User: The target is a phosphoesterase from Bacillota.

Target sequence: MKVLVISDSHGAVFESHINEIKTHGDYDILIHCGDKYNDAQKFADKLNINTVYQVPGNCDYNVIEKGIIFKEIMGRNVLITHGHIHNVKYNLDALKKFAEENNADVVLFGHTHDQLTEYMDKTLFFNPGSTIFPRKGNGSYGILEFTDNDIKCSVMTLEN

Starting binder sequence: SLSPEQQEVADEYARELTAPIEELREELAAVGGGNSPEGRRIAFELRNQLSDKADLLDFMERNQ

Structure prediction before any mutation:
Amino acid sequence: MKVLVISDSHGAVFESHINEIKTHGDYDILIHCGDKYNDAQKFADKLNINTVYQVPGNCDYNVIEKGIIFKEIMGRNVLITHGHIHNVKYNLDALKKFAEENNADVVLFGHTHDQLTEYMDKTLFFNPGSTIFPRKGNGSYGILEFTDNDIKCSVMTLEN
Amino acid sequence: SLSPEQQEVADEYARELTAPIEELREELAAVGGGNSPEGRRIAFELRNQLSDKADLLDFMERNQ
């Protein structure tokens, strides 16, 4: 199961980015970690992805949808949140504690505009970075491939 | 340097951050600062927006 992970796109759903993301084939799920909530459907429409999971970020002022959601993917409990609720710009301690309390196998988040791929204990923490406003280098997005045995994680660089 | 469309998105994001920062400052003052549960919530949101604005300005400076 191939999962596209995007965060912190801030209204930028550029055709150049869509074309680069398409080069990796089709995706089963789009996950958008917020800032901006409504970007998720725009990406999904242009990429022909029918399953979309999304959360609001701190810049999504009028979005009433839940800021923290859990989804089962290939038998894993996937925690999806923007990260601002757990103050992830300070450190990951609150998010790690919350993930442990909720038996998360995978934590997908954003907010920092910094890429992260790290196992903390048995839990995978993944941040795809920002597509448009990276902390360093180029914009980025994530591809997670779920199998029965493992999760293959890749952070992909946008050229433009 | 930013492309024209990147610059437009950056400028819009800067405007989107400015108004909420001003509103959150007013709300925080109206509840007497950050020493109550409501004040702490508002201060927390304000810190997030200020951090985002600082990061955006830093990004724009690096990409002049």

The structures here are predicted, and every verdict on binding comes from computed assessments of their interfaces, not from measurement.

What does L17->E/F44->V do to the binder?

Advisor: The design ranks far worse, so the start remains the current lead. L17, in the binder's first helix, only grazes the target's C59, while F44, in the second, rests against the target's N87. The variant has no reliable pose. Adding a charge at 17 or shrinking the side chain at 44 could be responsible.

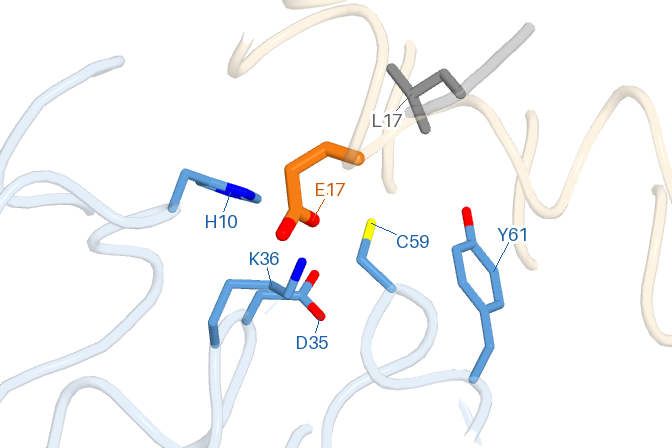
L17->E, laid onto the earlier pose near the target's K36, C59 and Y61, with the old side chain gray, the new one orange and target residues blue. Throughout, dashed lines are the polar contacts of just the one model drawn; the description keeps to bonds found in a majority of the models.

User: What about E5->D?

Advisor: Predicted affinity is essentially unchanged, and the mutation is not kept. Near the start of the first helix, either acid lies against the target's F14, so that contact seems to tolerate a shorter side chain.

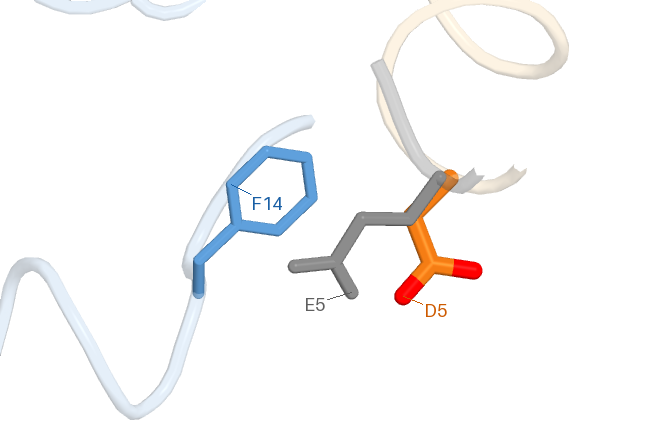
E5->D beside the target's F14.

User: How does E5->F/V9->G/P20->Y fare?

Advisor: Predicted affinity decreases sharply. F5 still meets the target's F14, and Y20 its Y61. But V9 nestles among the target's A12, F14 and F133, whereas glycine only brushes F133. The binder's R62 also loses its hydrogen bond to the target's P134 backbone. Glycine plausibly empties a hydrophobic contact and loosens the helix, though its effect is not isolated.

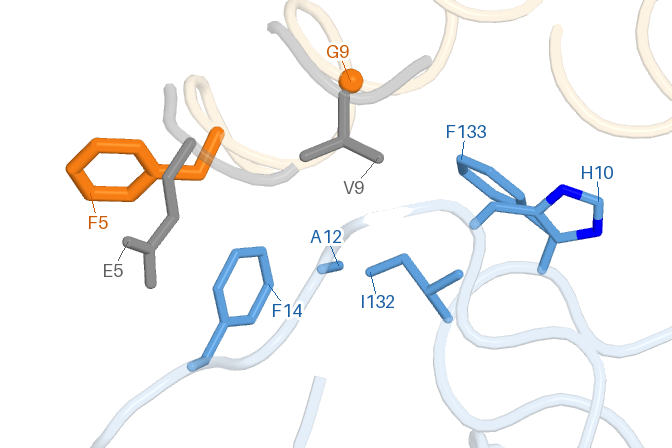
V9->G and E5->F near the target's A12, F14 and F133.

User: And L17->P/P20->R?

Advisor: This pair ranks far below the current lead. R20 lies against the target's Y61, as P20 does, and position 17 trades a glancing contact with the target's C59 for one with Y61. Those small shifts hardly explain the loss. Proline lacks the backbone NH for helical hydrogen bonding, so P17 may distort the first helix.

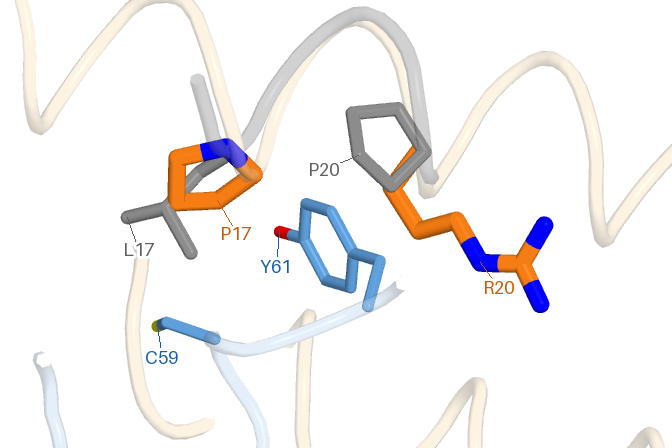
P20->R and L17->P near the target's C59 and Y61.

User: What happens with F44->Q?

Advisor: It ranks about level, and the current lead stands. Glutamine keeps the phenylalanine's packing against the target's N87 and adds hydrogen bonds to N87 and the backbone of the target's H84 and I85. This loop apparently accepts a polar amide as readily as a ring.

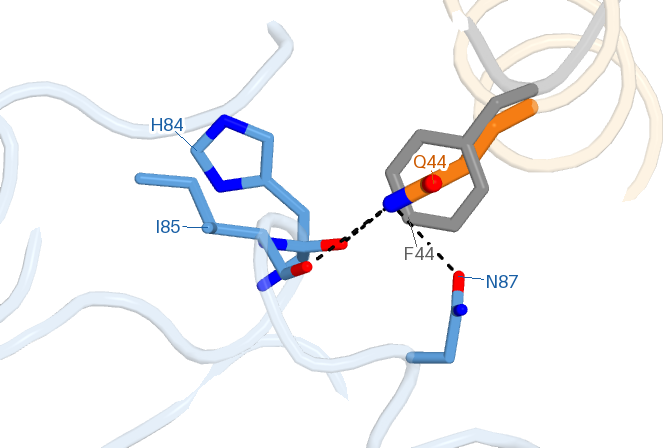
F44->Q with the target's H84, I85 and N87.

User: What is the effect of D55->K?

Advisor: There is a large decrease in predicted affinity. D55, in the second helix, forms salt bridges with the target's K89 and R135, and with lysine there the binder finds no dependable pose. The likely cause is that both attractions give way to repulsion among three positive side chains.

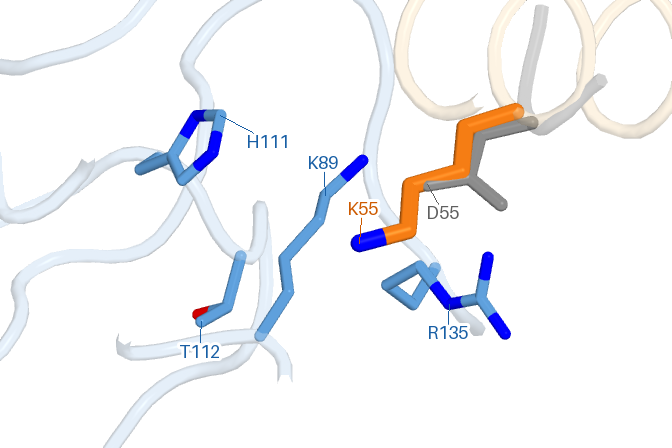
D55->K, laid onto the earlier pose, near the target's K89 and R135.

User: How about E12->R/A14->L?

Advisor: The design ranks better and becomes the current lead. Neither first-helix position has a steady target contact beforehand. R12 now skims the target's H10 and G11, while L14 still makes no lasting contact. Elsewhere, the binder's D52 no longer sits close to the target's like-charged D35, and the binder's Q49 loses its hydrogen bond to the target's N58 backbone. The contacts give no clear explanation, and neither mutation can take sole credit.

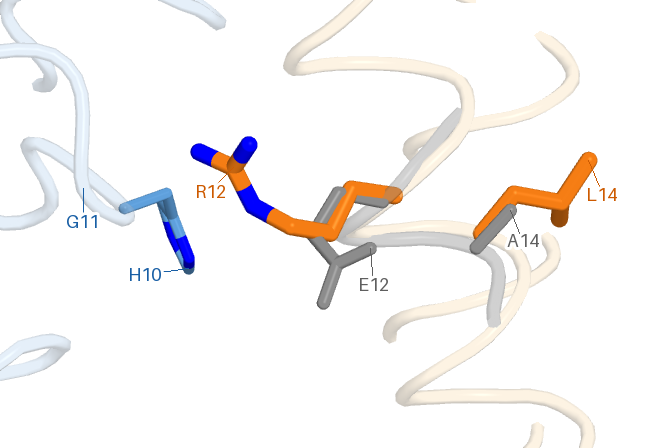
E12->R and A14->L with the target's H10 and G11.

User: What does E5->Y/F59->A give?

Advisor: Predicted affinity decreases steeply. In the current lead, E5 touches the target's F14, and F59, late in the second helix, packs against the target's F133 and P134. The variant cannot be placed with confidence. Alanine probably leaves that hydrophobic surface uncovered, although Y5 may contribute too.

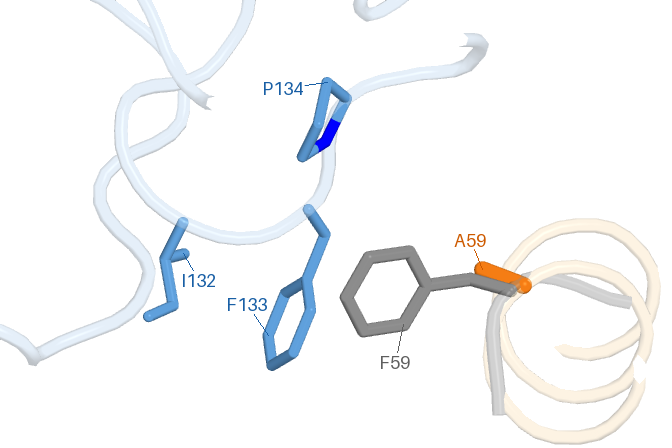
F59->A near the target's I132, F133 and P134.

User: And F59->Y?

Advisor: The ranking holds roughly steady, so F59 stays. Tyrosine preserves the packing on the target's F133 and P134 and adds a hydrogen bond to the backbone of its I132. The shared ring seems to be what counts, with no evident gain from the hydroxyl.

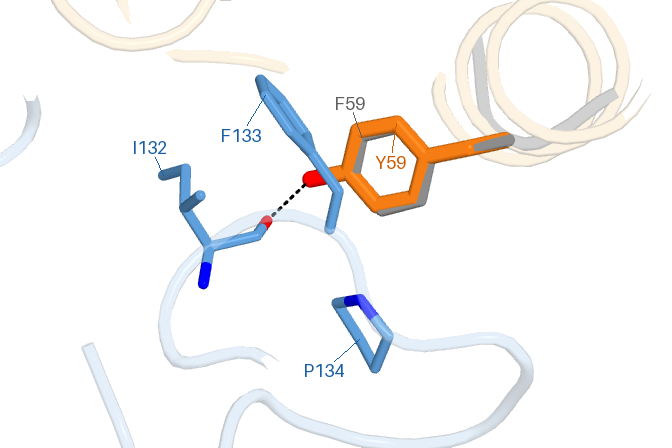
F59->Y with the target's I132, F133 and P134.

User: How does Y13->R compare?

Advisor: It ranks worse than the current lead. Y13, midway along the first helix, lies against the target's H10, C59 and F133. Arginine keeps H10 and F133 and gains a hydrogen bond to H10, but loses C59. A long, flexible, charged chain may fit between those two target rings less well than a flat aromatic group.

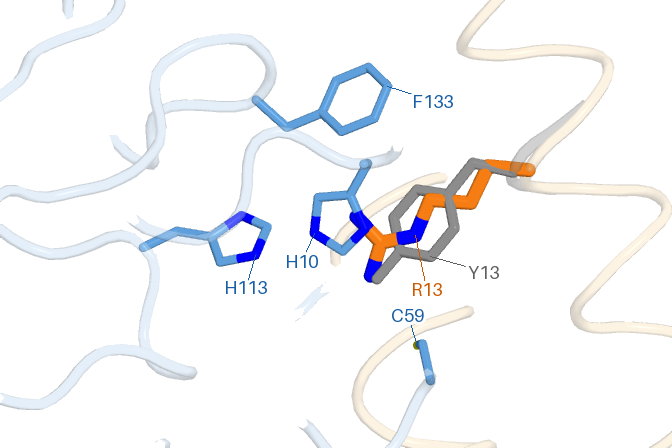
Y13->R among the target's H10, C59 and F133.

User: What comes of E16->W/R62->Y?

Advisor: Predicted affinity decreases greatly. E16 forms a salt bridge with the target's K36, whereas tryptophan merely brushes its C59. Near the end of the second helix, R62 hydrogen-bonds to the backbone of the target's P134 and R135, and tyrosine holds no steady contact. Two polar anchors disappear together, and either loss could matter.

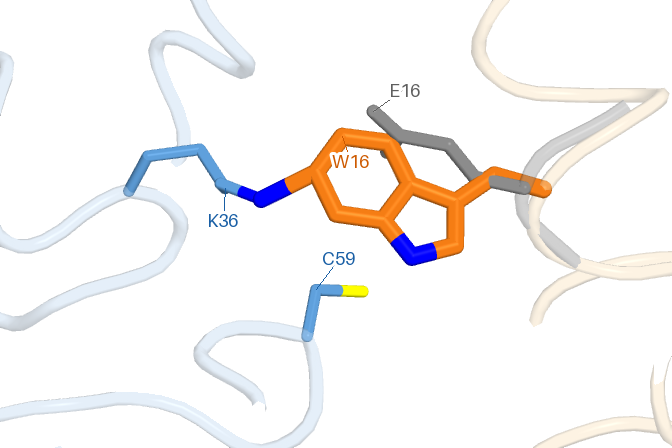
E16->W near the target's K36 and C59.

User: What about Y13->S/R62->Y?

Advisor: The design ranks worse. Serine only just reaches the target's H10 and F133, giving up the tyrosine's packing, and Y62 again lacks the arginine's backbone bonds. The binder's Q6 also leaves the target's F14, while the Q49 bond to the target's N58 returns, as does D52's approach to the target's D35. This drop is smaller than with E16->W/R62->Y, hinting that E16->W adds a cost of its own.

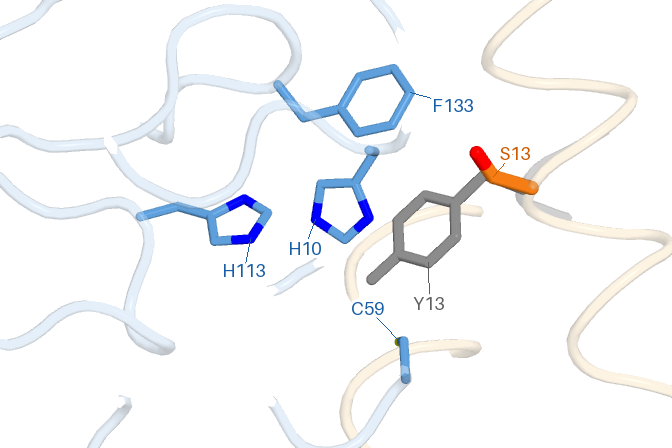
Y13->S near the target's H10, C59 and F133.

User: How does L17->K/F59->W do?

Advisor: Predicted affinity decreases. L17 has no steady target contact in the current lead, and lysine only grazes the target's N58, C59 and Y61. W59 packs against the target's F133 and P134, just as F59 does. The contacts leave this unexplained, though tryptophan may be too bulky, or leucine may support the binder's own fold.

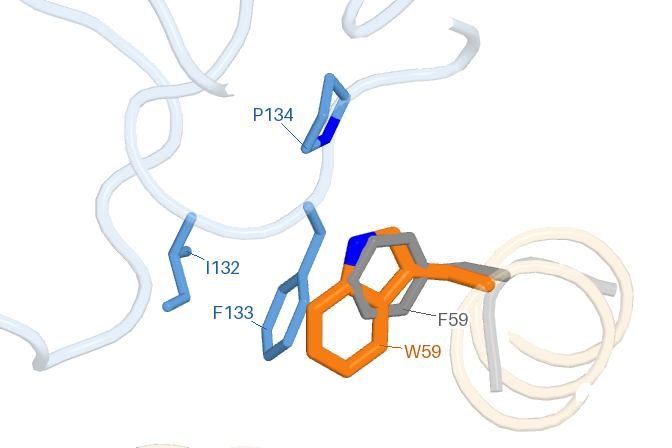
F59->W beside the target's I132, F133 and P134.

User: And F44->N/L56->Y/F59->W?

Advisor: These second-helix mutations rank worse together. N44 hydrogen-bonds to the target's N87 instead of packing against it. Y56 meets the target's F133, as L56 does, while W59 keeps F133 but loses P134. Two enlarged side chains may crowd the same target loop, though the blame cannot be divided among the three.

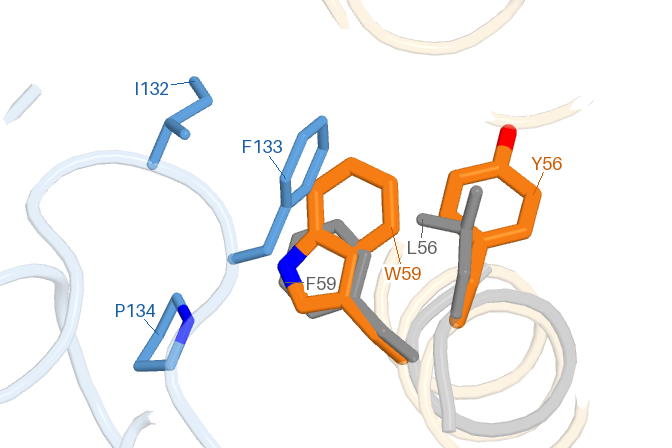
F59->W and L56->Y near the target's F133 and P134.

User: What is the outcome of E16->W/Q49->K/R62->Y?

Advisor: It ranks far worse. W16 now packs against the target's C59 and Y61, but the salt bridge to its K36 is gone, along with R62's backbone bonds. Position 49 has only a light touch on the target's Y61 as either residue. The added packing apparently cannot make up for the lost polar contacts.

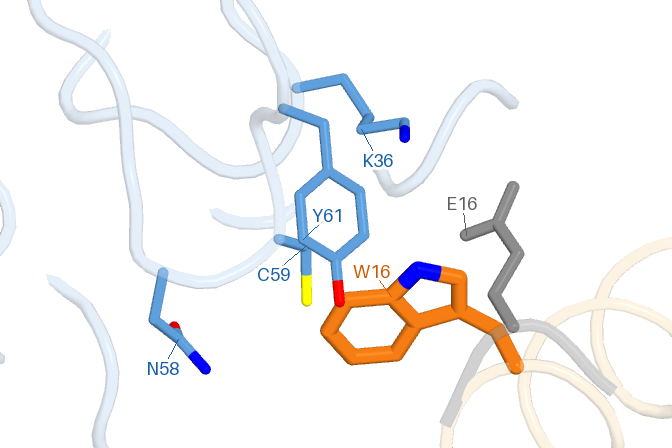
E16->W with the target's K36, C59 and Y61.

User: What happens with E5->L/L17->F/D52->E?

Advisor: Predicted affinity decreases by a wide margin. L5 keeps the contact with the target's F14, and F17, like L17, makes no steady one. E52 retains the aspartate's hydrogen bond to the target's N58 and salt bridge to its K89, and adds packing on N58 and C59, but approaches the target's negative D35. The binder also loses contacts from Q6 to F14, S51 to K89 and R62 to P134. The longer acid may disturb the fit, though the other mutations could too.

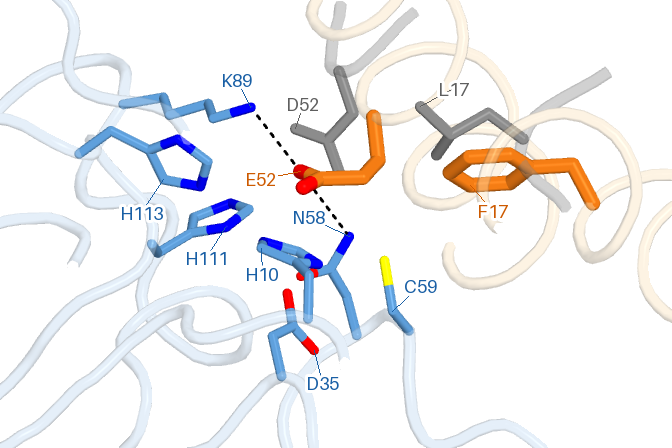
D52->E and L17->F near the target's D35, N58, C59 and K89.

User: What does P20->R do by itself?

Advisor: Predicted affinity increases, making this the current lead. P20 scarcely reaches the target's Y61 in the previous lead, whereas arginine packs against it. The binder's Q49 regains its bond to the target's N58 backbone, although D52 again nears the target's D35. Arginine's reach probably suits the tyrosine ring, and removing proline may steady the helix. This also points to L17->P as the likely problem in the earlier pair.

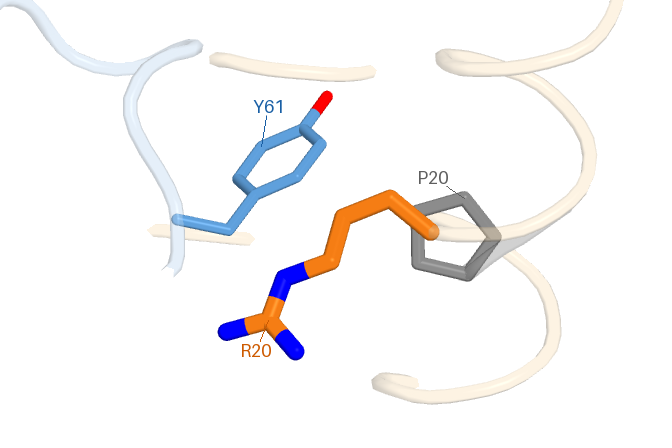
P20->R beside the target's Y61.

User: How does Q6->Y/Y13->H/D52->S fare?

Advisor: It ranks better and takes over as the current lead. Q6 packs against the target's F14. Y6 keeps that contact, extends to I132 and N160, and hydrogen-bonds to the target's H17 and N160 backbone. H13 loses the target's C59 but keeps a ring against H10 and F133, adding a hydrogen bond to H10. S52 still bonds to the target's N58, giving up both the K89 salt bridge and the repulsion from D35.

Nearby, the binder's F44 gains packing on the target's I85, and N48 on its N58, while the binder's Q49 trades a hydrogen bond to Y61 for another to N58. Broader contact at 6 and relief of charge at 52 are plausible reasons, but no mutation is isolated.

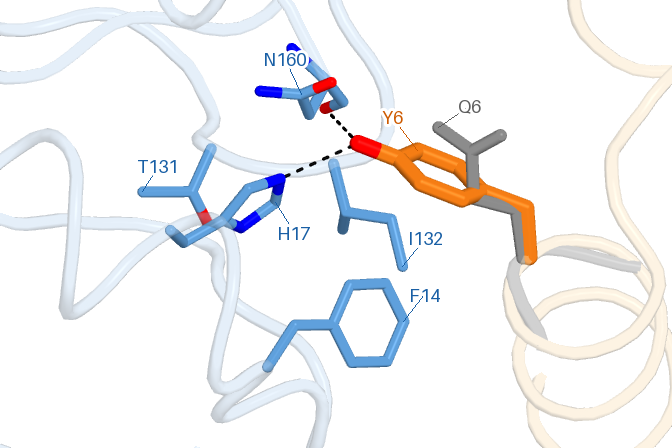
Q6->Y with the target's F14, H17, I132 and N160.

User: Which design is best overall, and what does this target want from a binder?

Advisor: The best carries Q6->Y/E12->R/Y13->H/A14->L/P20->R/D52->S. It ranks far better than the start, with a confidently predicted interface.

Final sequence: SLSPEYQEVADRHLRELTARIEELREELAAVGGGNSPEGRRIAFELRNQLSSKADLLDFMERNQ

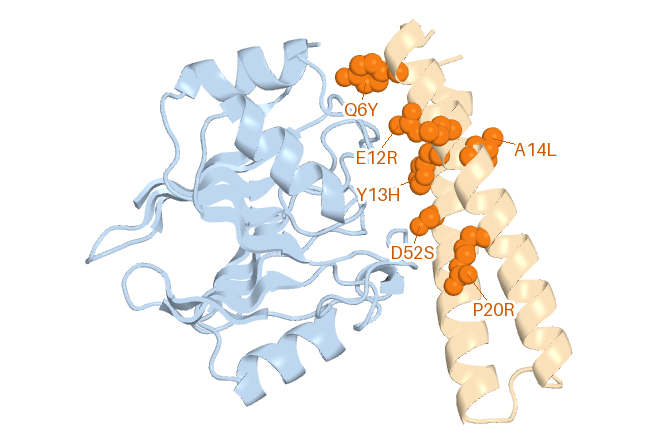
The whole final complex, with the target pale blue, the binder pale orange and the side chains that differ from the start as orange spheres.

The predictions favor hydrophobic cover from both helices over the target's F14 and its I132, F133 and P134 loop. The binder's Y6, V9, A10, L56 and F59 supply it, with tyrosine serving about equally at 59. Position 13 appears to prefer a ring between the target's H10 and F133, and arginine at 20 suits the target's Y61.

Around that core, they favor an acid at binder position 55 for the target's K89 and R135, E16 for its K36, and R62 for the P134 and R135 backbone, though the last two are only changed alongside other mutations. The binder's N48, Q49, S51 and S52 provide neutral hydrogen bonds to the target's H111, N58 and K89. Position 44 accepts phenylalanine or glutamine, and position 5 either acid.

The clearest things to avoid are lysine at 55, arginine at 13 and, by inference, proline at 17. Combined mutations also argue, less firmly, against glycine at 9, serine at 13, tryptophan at 16, any of the tried replacements for L17, a longer acid at 52, alanine or tryptophan at 59, and tyrosine at 62.